The target is dihydrolipoamide acyltransferase from Pseudomonadota, or possibly one domain of it: MTQLLEIRLPSMPECWESCGACGDEEVLVAEILISPGDQVQFDDPLITLETDKTTLDIPSPYSGVVVDLHIAVGDPIGEGDLILRLRRG

The starting design was a 65-residue minibinder: PYRFRVERIDDPEVREIFREHYPRFLRHIREELGGPAASEEEIDGDMYLFYRYFRARFRARKAAQ

Computed backbone of the complex, before any changes:
Amino acid sequence: MTQLLEIRLPSMPECWESCGACGDEEVLVAEILISPGDQVQFDDPLITLETDKTTLDIPSPYSGVVVDLHIAVGDPIGEGDLILRLRRG
Amino acid sequence: PYRFRVERIDDPEVREIFREHYPRFLRHIREELGGPAASEEEIDGDMYLFYRYFRARFRARKAAQ
Repeated sequence: MTQLLEIRLPSMPECWESCGACGDEEVLVAEILISPGDQVQFDDPLITLETDKTTLDIPSPYSGVVVDLHIAVGDPIGEGDLILRLRRG
Repeated sequence: PYRFRVERIDDPEVREIFREHYPRFLRHIREELGGPAASEEEIDGDMYLFYRYFRARFRARKAAQ
């Protein structure tokens, strides 16, 4: 079924020295802007992350209803980690 | 529905990186989605998320230099 989409922190492909976007800095969940049951649209902000260099928003890549969260404020998060599941719609 | 397009990237440095490396990024996204069964909408959405994360990391590293 087209039940659940997983929204994960993106991972970088194997990086080259001139890529400019890769690094080992720790990423923490700073804010969670949505709750299970919320309807989100494409591009709605879901969470805010913090690194030692910046803060960044993670937008929804899809429209749908938030099913559950797999992170909490203050958690470290790695590339590819599950953030939440979304029921498409 | 959303469609990811490299030419709509408004940061010229990020746009050139995406233009040069798009086949590699696309292959990466397809592999993360579990292969050829992924829909175009799923690919475009994940590519957008990858782009936003890439752009944010790229800008932060440039500012630190």

The site ran from target L5, Y62 and R88 at one end, across a nonpolar stretch around P10, P59 and P61, to C19, G20 and A21 at the other. Binder helix 2 lay along it, with target F42 and D43 on one flank, while binder helix 1 met target S11, P13 and W16 on the other. Every structure and outcome here is a computed prediction, and nothing was measured at the bench. Each step mutated the baseline, meaning the best design so far, and was ranked against it.

Step 1, R52I in helix 2, ranked far lower than the starting design. The arginine had formed a salt bridge with target D43 while resting against target P59, and with isoleucine the binder could not be placed reliably. A short, branched hydrocarbon has neither the reach nor the charge to pair with that aspartate, which probably accounted for the drop.

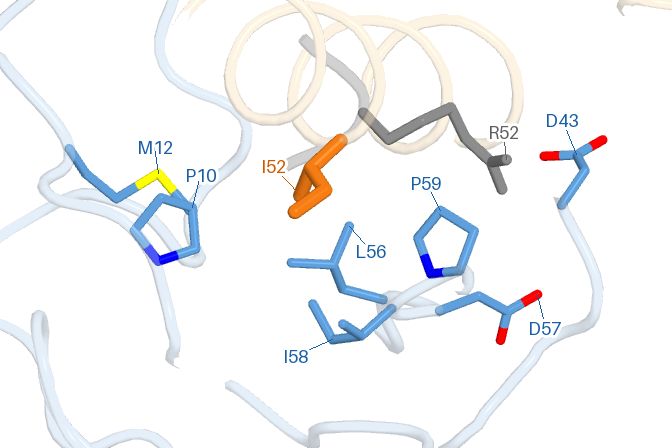
R52I, with the old side chain in gray, the new one in orange and target residues including D43 and P59 in blue. These views use one predicted model apiece and draw its polar contacts as dashes; a bond that most other predictions lack is treated as absent in the text.

Step 2 combined R52P+R61E, both in helix 2, and ranked far worse. No dependable complex emerged. Proline removed the charge facing target D43 and tends to break helices, while glutamate replaced an arginine that had touched target G20 and A21 and hydrogen-bonded to the G20 backbone. Either mutation could have contributed.

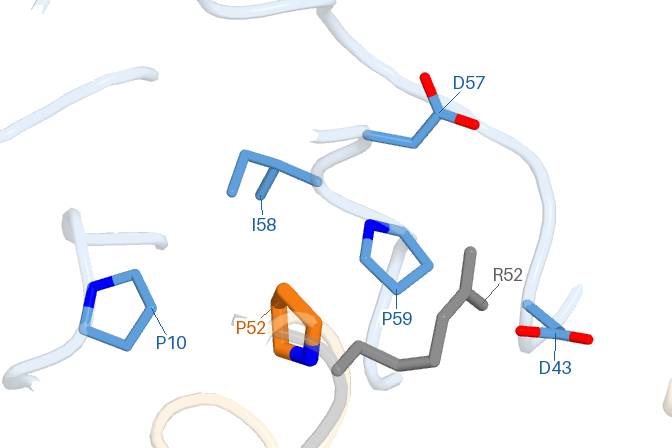
R52P beside target D43, D57, I58 and P59.

H21I+R57N, step 3, ranked lower. In helix 1, isoleucine settled against target W16, which the histidine had only grazed. In helix 2, asparagine gave up the arginine's salt bridge to target E25, its hydrogen bond to the G23 backbone and most of its contact with A21. Binder H28 and E32 also each lost a hydrogen bond to target S11. The polar losses may have outweighed the new packing, though the two mutations were not tested apart.

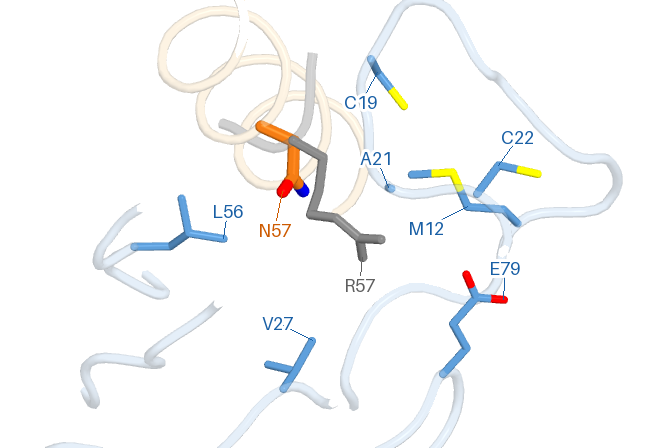
R57N among target residues including C19, A21 and L56.

Step 4 was L49Y in helix 2, which ranked far worse. Leucine had sat among three target prolines, P10, P59 and P61. Tyrosine kept those contacts, reached target I58 and added a hydrogen bond to the R8 backbone. However, binder E42 lost its hold on target L5 and Y62 and took over the R88 salt bridge from binder E41. The larger ring probably displaced that end of the helix, so extra local contacts did not mean a better overall fit.

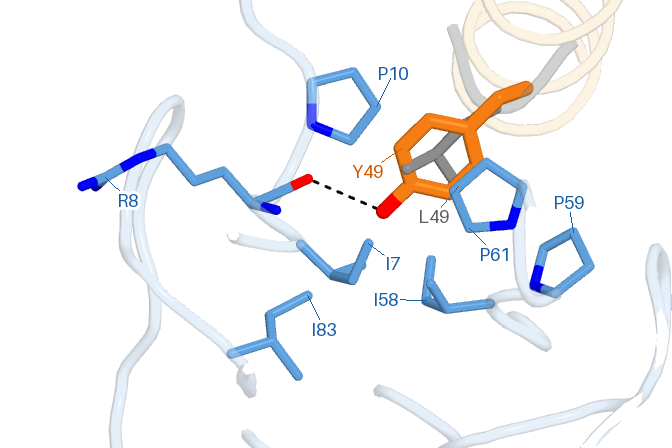
L49Y with target R8, P10, I58, P59 and P61.

With A56Y in step 5, the design ranked far lower. This helix 2 alanine had lain against target L56, and the tyrosine variant had no trustworthy binding arrangement. An alanine at an interface often marks a close approach of the two chains, and there may have been no room for a ring.

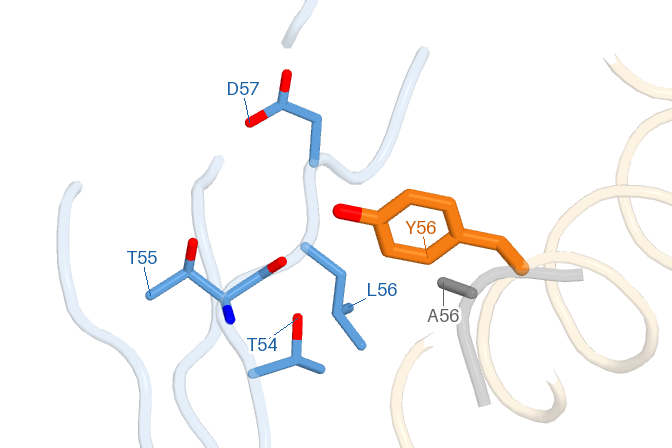
A56Y, with the variant laid onto the earlier design's pose, near target T54, T55, L56 and D57.

Step 6, H28W in helix 1, ranked far worse. Histidine had made two hydrogen bonds to target S11, and tryptophan kept only the one to the backbone. It gained contact with target M12, but binder F25 and F50 both came away from target P13. The bulky indole seems to have cost a polar interaction and disturbed its neighbours' packing.

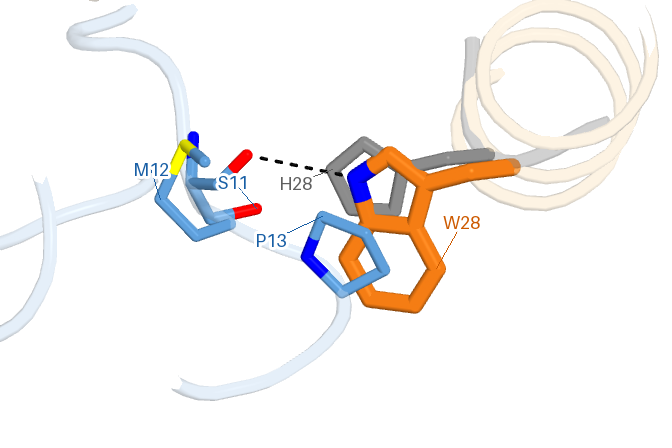
H28W against target S11, M12 and P13.

Step 7, Y2P in the binder's N-terminal loop, ranked higher and became the baseline. Proline leaned on target F42 as the tyrosine had, and binder P1 now reached both F42 and Y62 on the target, although binder Y48 lost touch with target P59. Proline restricts the backbone, which may have held the terminus where both proline rings could meet aromatic surface.

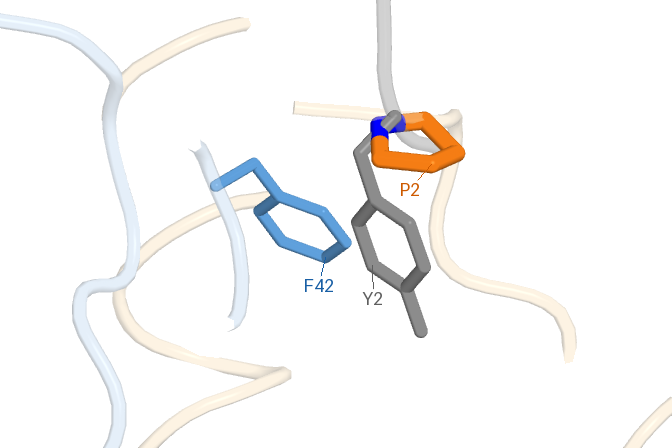
Y2P next to target F42.

In step 8, F18W in helix 1 ranked lower than this new baseline. Neither side chain made a lasting contact with the target, but binder F54 separated from target C19. A larger ring could have altered the binder's own packing, though the contacts do not establish a cause.

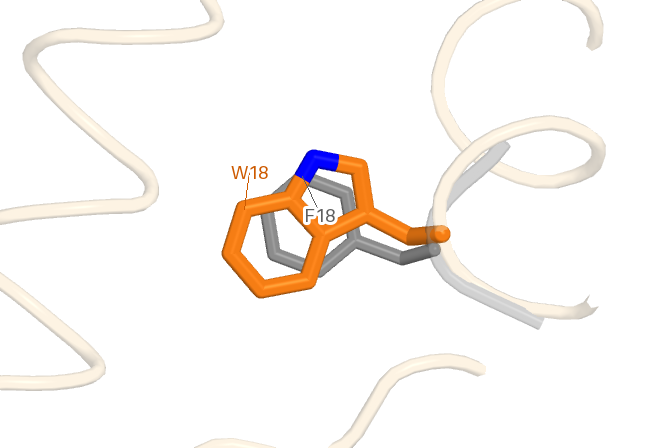
F18W, with no target residue close enough to be drawn.

L49G followed in step 9 and ranked far lower. Glycine removed the side chain that had filled the space among target P10, P59 and P61, and the binder's placement became uncertain. It is also a poor helix former. Taken with L49Y, this suggested a hydrophobic hollow sized for leucine, with little tolerance in either direction.

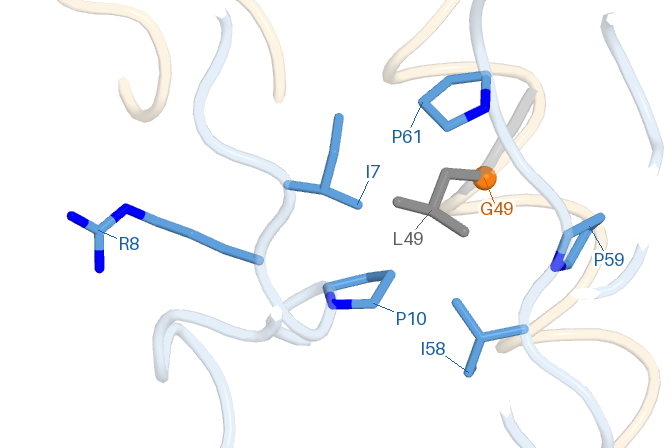
L49G facing target P10, I58, P59 and P61.

Step 10 introduced F50W in helix 2, and the variant ranked far worse. Tryptophan retained the phenylalanine's contacts with target P10, M12 and P13 and added S11 and W16. Farther off, binder P1 lost target Y62 and binder R57 lost target A21. Crowding against the target loop is plausible, but these changes do not clearly explain so large a fall.

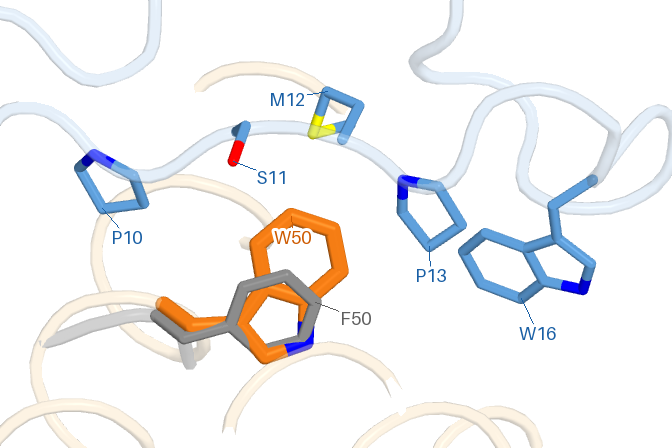
F50W alongside target P10, S11, M12, P13 and W16.

F54L, one helical turn along, ranked worse in step 11. In the baseline, phenylalanine had spanned target M12, C19 and A21, whereas leucine touched M12 and W16. Binder R57 and F58 also let go of target A21 and G20, respectively. The broad aromatic ring apparently supported this stretch of the target better than a smaller aliphatic group did.

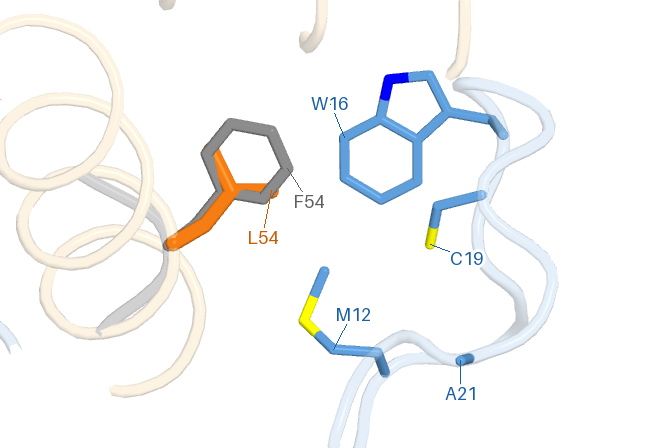
F54L with target M12, W16, C19 and A21.

Step 12, H28M, ranked lower. Methionine still lay against target P13 but made neither hydrogen bond to S11, and binder P1 lost its contacts as well. Both replacements at position 28 thus reduced the bonding to target S11, suggesting that a compact polar ring suited this spot better than hydrophobic surface alone.

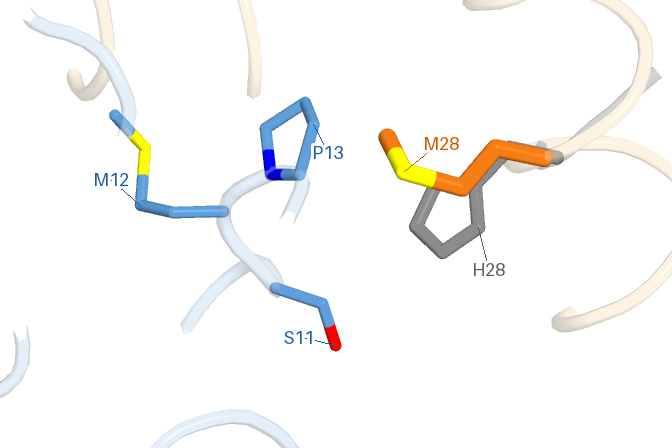
H28M near target S11, M12 and P13.

Step 13 changed the binder's first residue with P1I, and ranked worse. Proline had rested on target F42 and Y62, while isoleucine found no stable partner and binder P2 also slipped off F42. The two prolines seem to have worked as a unit, with their shape mattering more than simple hydrophobicity.

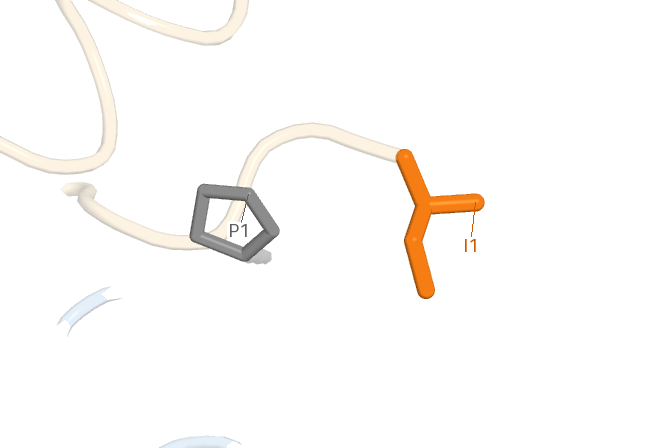
P1I, with the old binder laid onto the new pose and no target residue near enough to draw.

R52H ranked far lower in step 14. Histidine preserved the contact with target P59 but not the salt bridge to D43. Since it is shorter than arginine and mostly uncharged at neutral pH, the result pointed to the ion pair as the main contribution of this position.

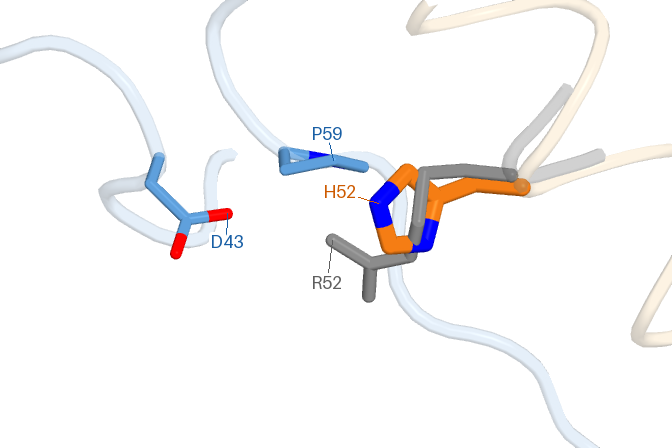
R52H beside target D43 and P59.

Step 15 paired H21S+Y48M and ranked worse. In helix 1, serine lost the contact that histidine made with target W16 in this baseline. In helix 2, methionine stayed on target F42 but dropped the tyrosine's packing and hydrogen bond with D43, as might be expected without a hydroxyl group. The binder's N-terminal prolines lost some contact too. The cost could not be assigned to either mutation alone.

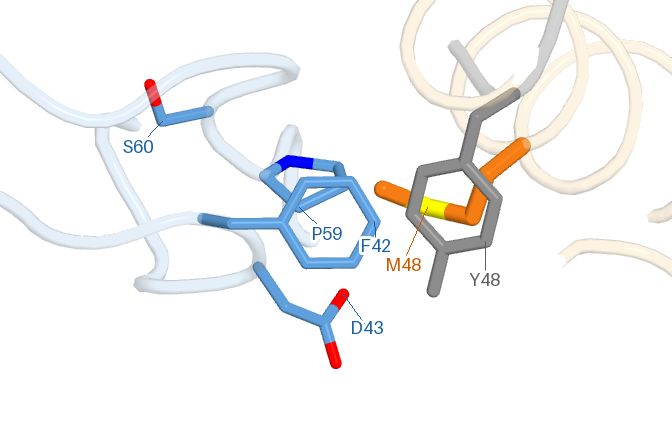
Y48M with target F42, D43, P59 and S60.

In step 16, E42L near the start of helix 2 ranked better, and it joined Y2P in the baseline. Glutamate had hydrogen-bonded to target Q3. Leucine traded that bond for packing against target L5 and Y62, while its backbone kept the hydrogen bond to Y62. Binder D46 gained a backbone bond to the same tyrosine, though binder F25 and L49 lost contact with target W16 and P59, respectively. A nonpolar side chain probably matched this patch better than a carboxylate, which is costly to remove from water.

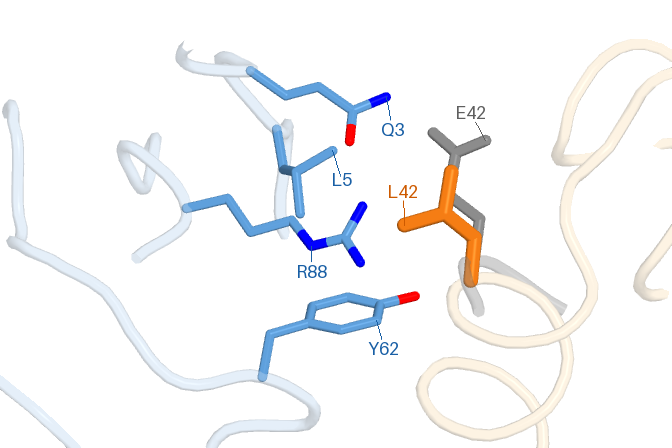
E42L among target Q3, L5, Y62 and R88.

Step 17, E41D+R61H at opposite ends of helix 2, ranked higher, and both mutations were carried forward. Aspartate maintained the salt bridge to target R88 on a shorter side chain, and binder L42 now touched R88 as well. At position 61, arginine had lain along target G20, A21 and C22, bonding to the C22 backbone. Histidine instead bonded to the backbones of target E17 and S18 and nestled against S18, C19 and G20, perhaps capping that short target helix. The gain could have come from either mutation or both.

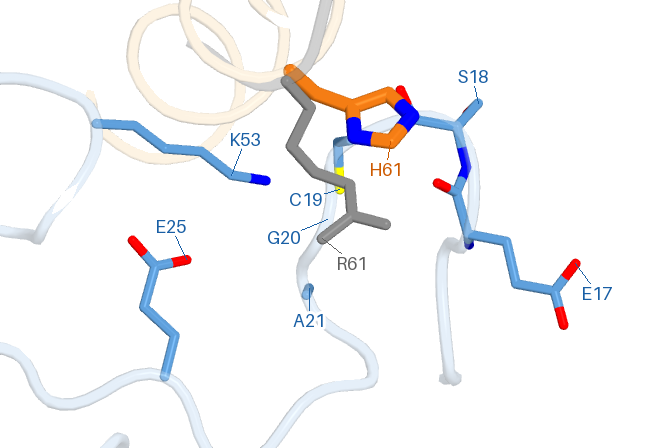
R61H near target residues including E17, S18, C19 and G20.

R52V, in step 18, ranked far worse than the updated baseline. Arginine had still been paired with target D43 and touching P59, and valine left no reliable model of the complex. Like isoleucine, proline and histidine, it could not supply a long, positively charged side chain, the likeliest common reason for their low ranks.

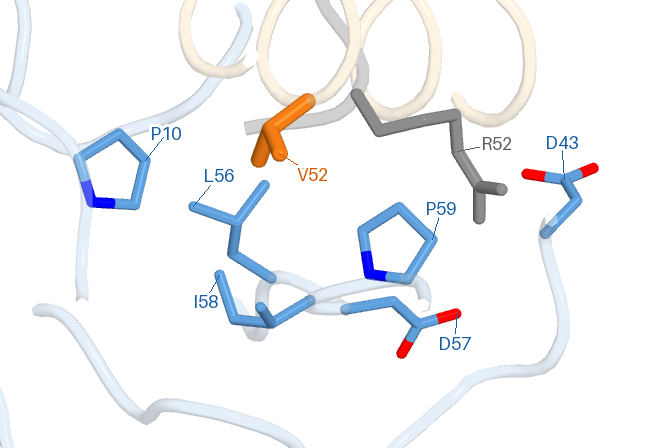
R52V with target residues including D43, D57 and P59.

Step 19 was D41N, which ranked lower. The amide is almost the same size as the carboxylate, but it lost the salt bridge and only brushed target R88 and Y62. Binder H61 also lost its bond to the target S18 backbone. With the shape so little changed, the negative charge was probably what mattered at position 41.

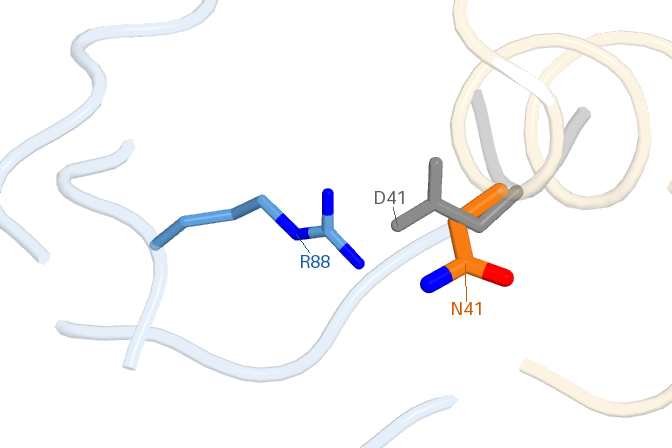
D41N next to target R88.

The best design overall was the one from step 17, carrying Y2P+E41D+E42L+R61H. It ranked far higher than the start, and its interface was predicted with confidence.

Its sequence was: PPRFRVERIDDPEVREIFREHYPRFLRHIREELGGPAASEDLIDGDMYLFYRYFRARFRAHKAAQ

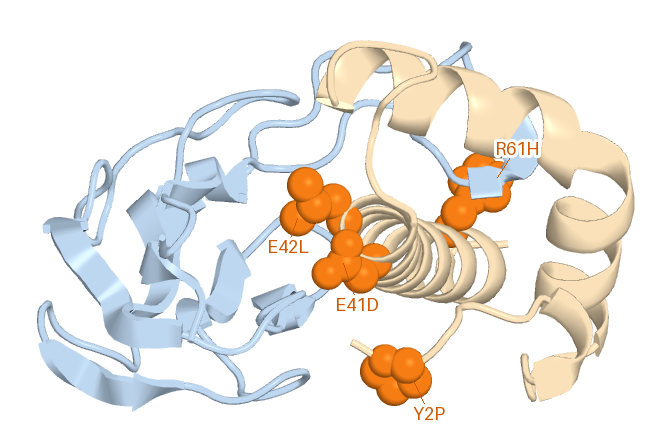
The whole final complex, with the target in pale blue, the binder in pale orange and the side chains that differ from the start as orange spheres.

For this target, the predictions favored a closely fitted helix 2 with charges placed opposite their partners. The clearest preference was for binder R52 facing target D43, followed by an acidic residue at binder position 41 facing target R88. Binder Y48 on target D43, R57 on target E25 and H61 on the target backbone at E17 and S18 also belonged to the preferred design, though those positions were only mutated in pairs. The nonpolar centre did best with binder L49 among the target prolines, phenylalanines at 50 and 54, and a small residue at 56. Around it, the predictions favored binder H28 bonding to target S11, two N-terminal prolines against target F42 and Y62, and binder L42 on target L5 and Y62.

The mutations to avoid, by the same predictions, were those that removed the charge at binder 41 or 52, put larger rings at 28, 49, 50 or 56, or trimmed the side chains at 49 or 54. The gains came at the edges of the interface, while every mutation tried in its centre ranked lower, even when it added contacts.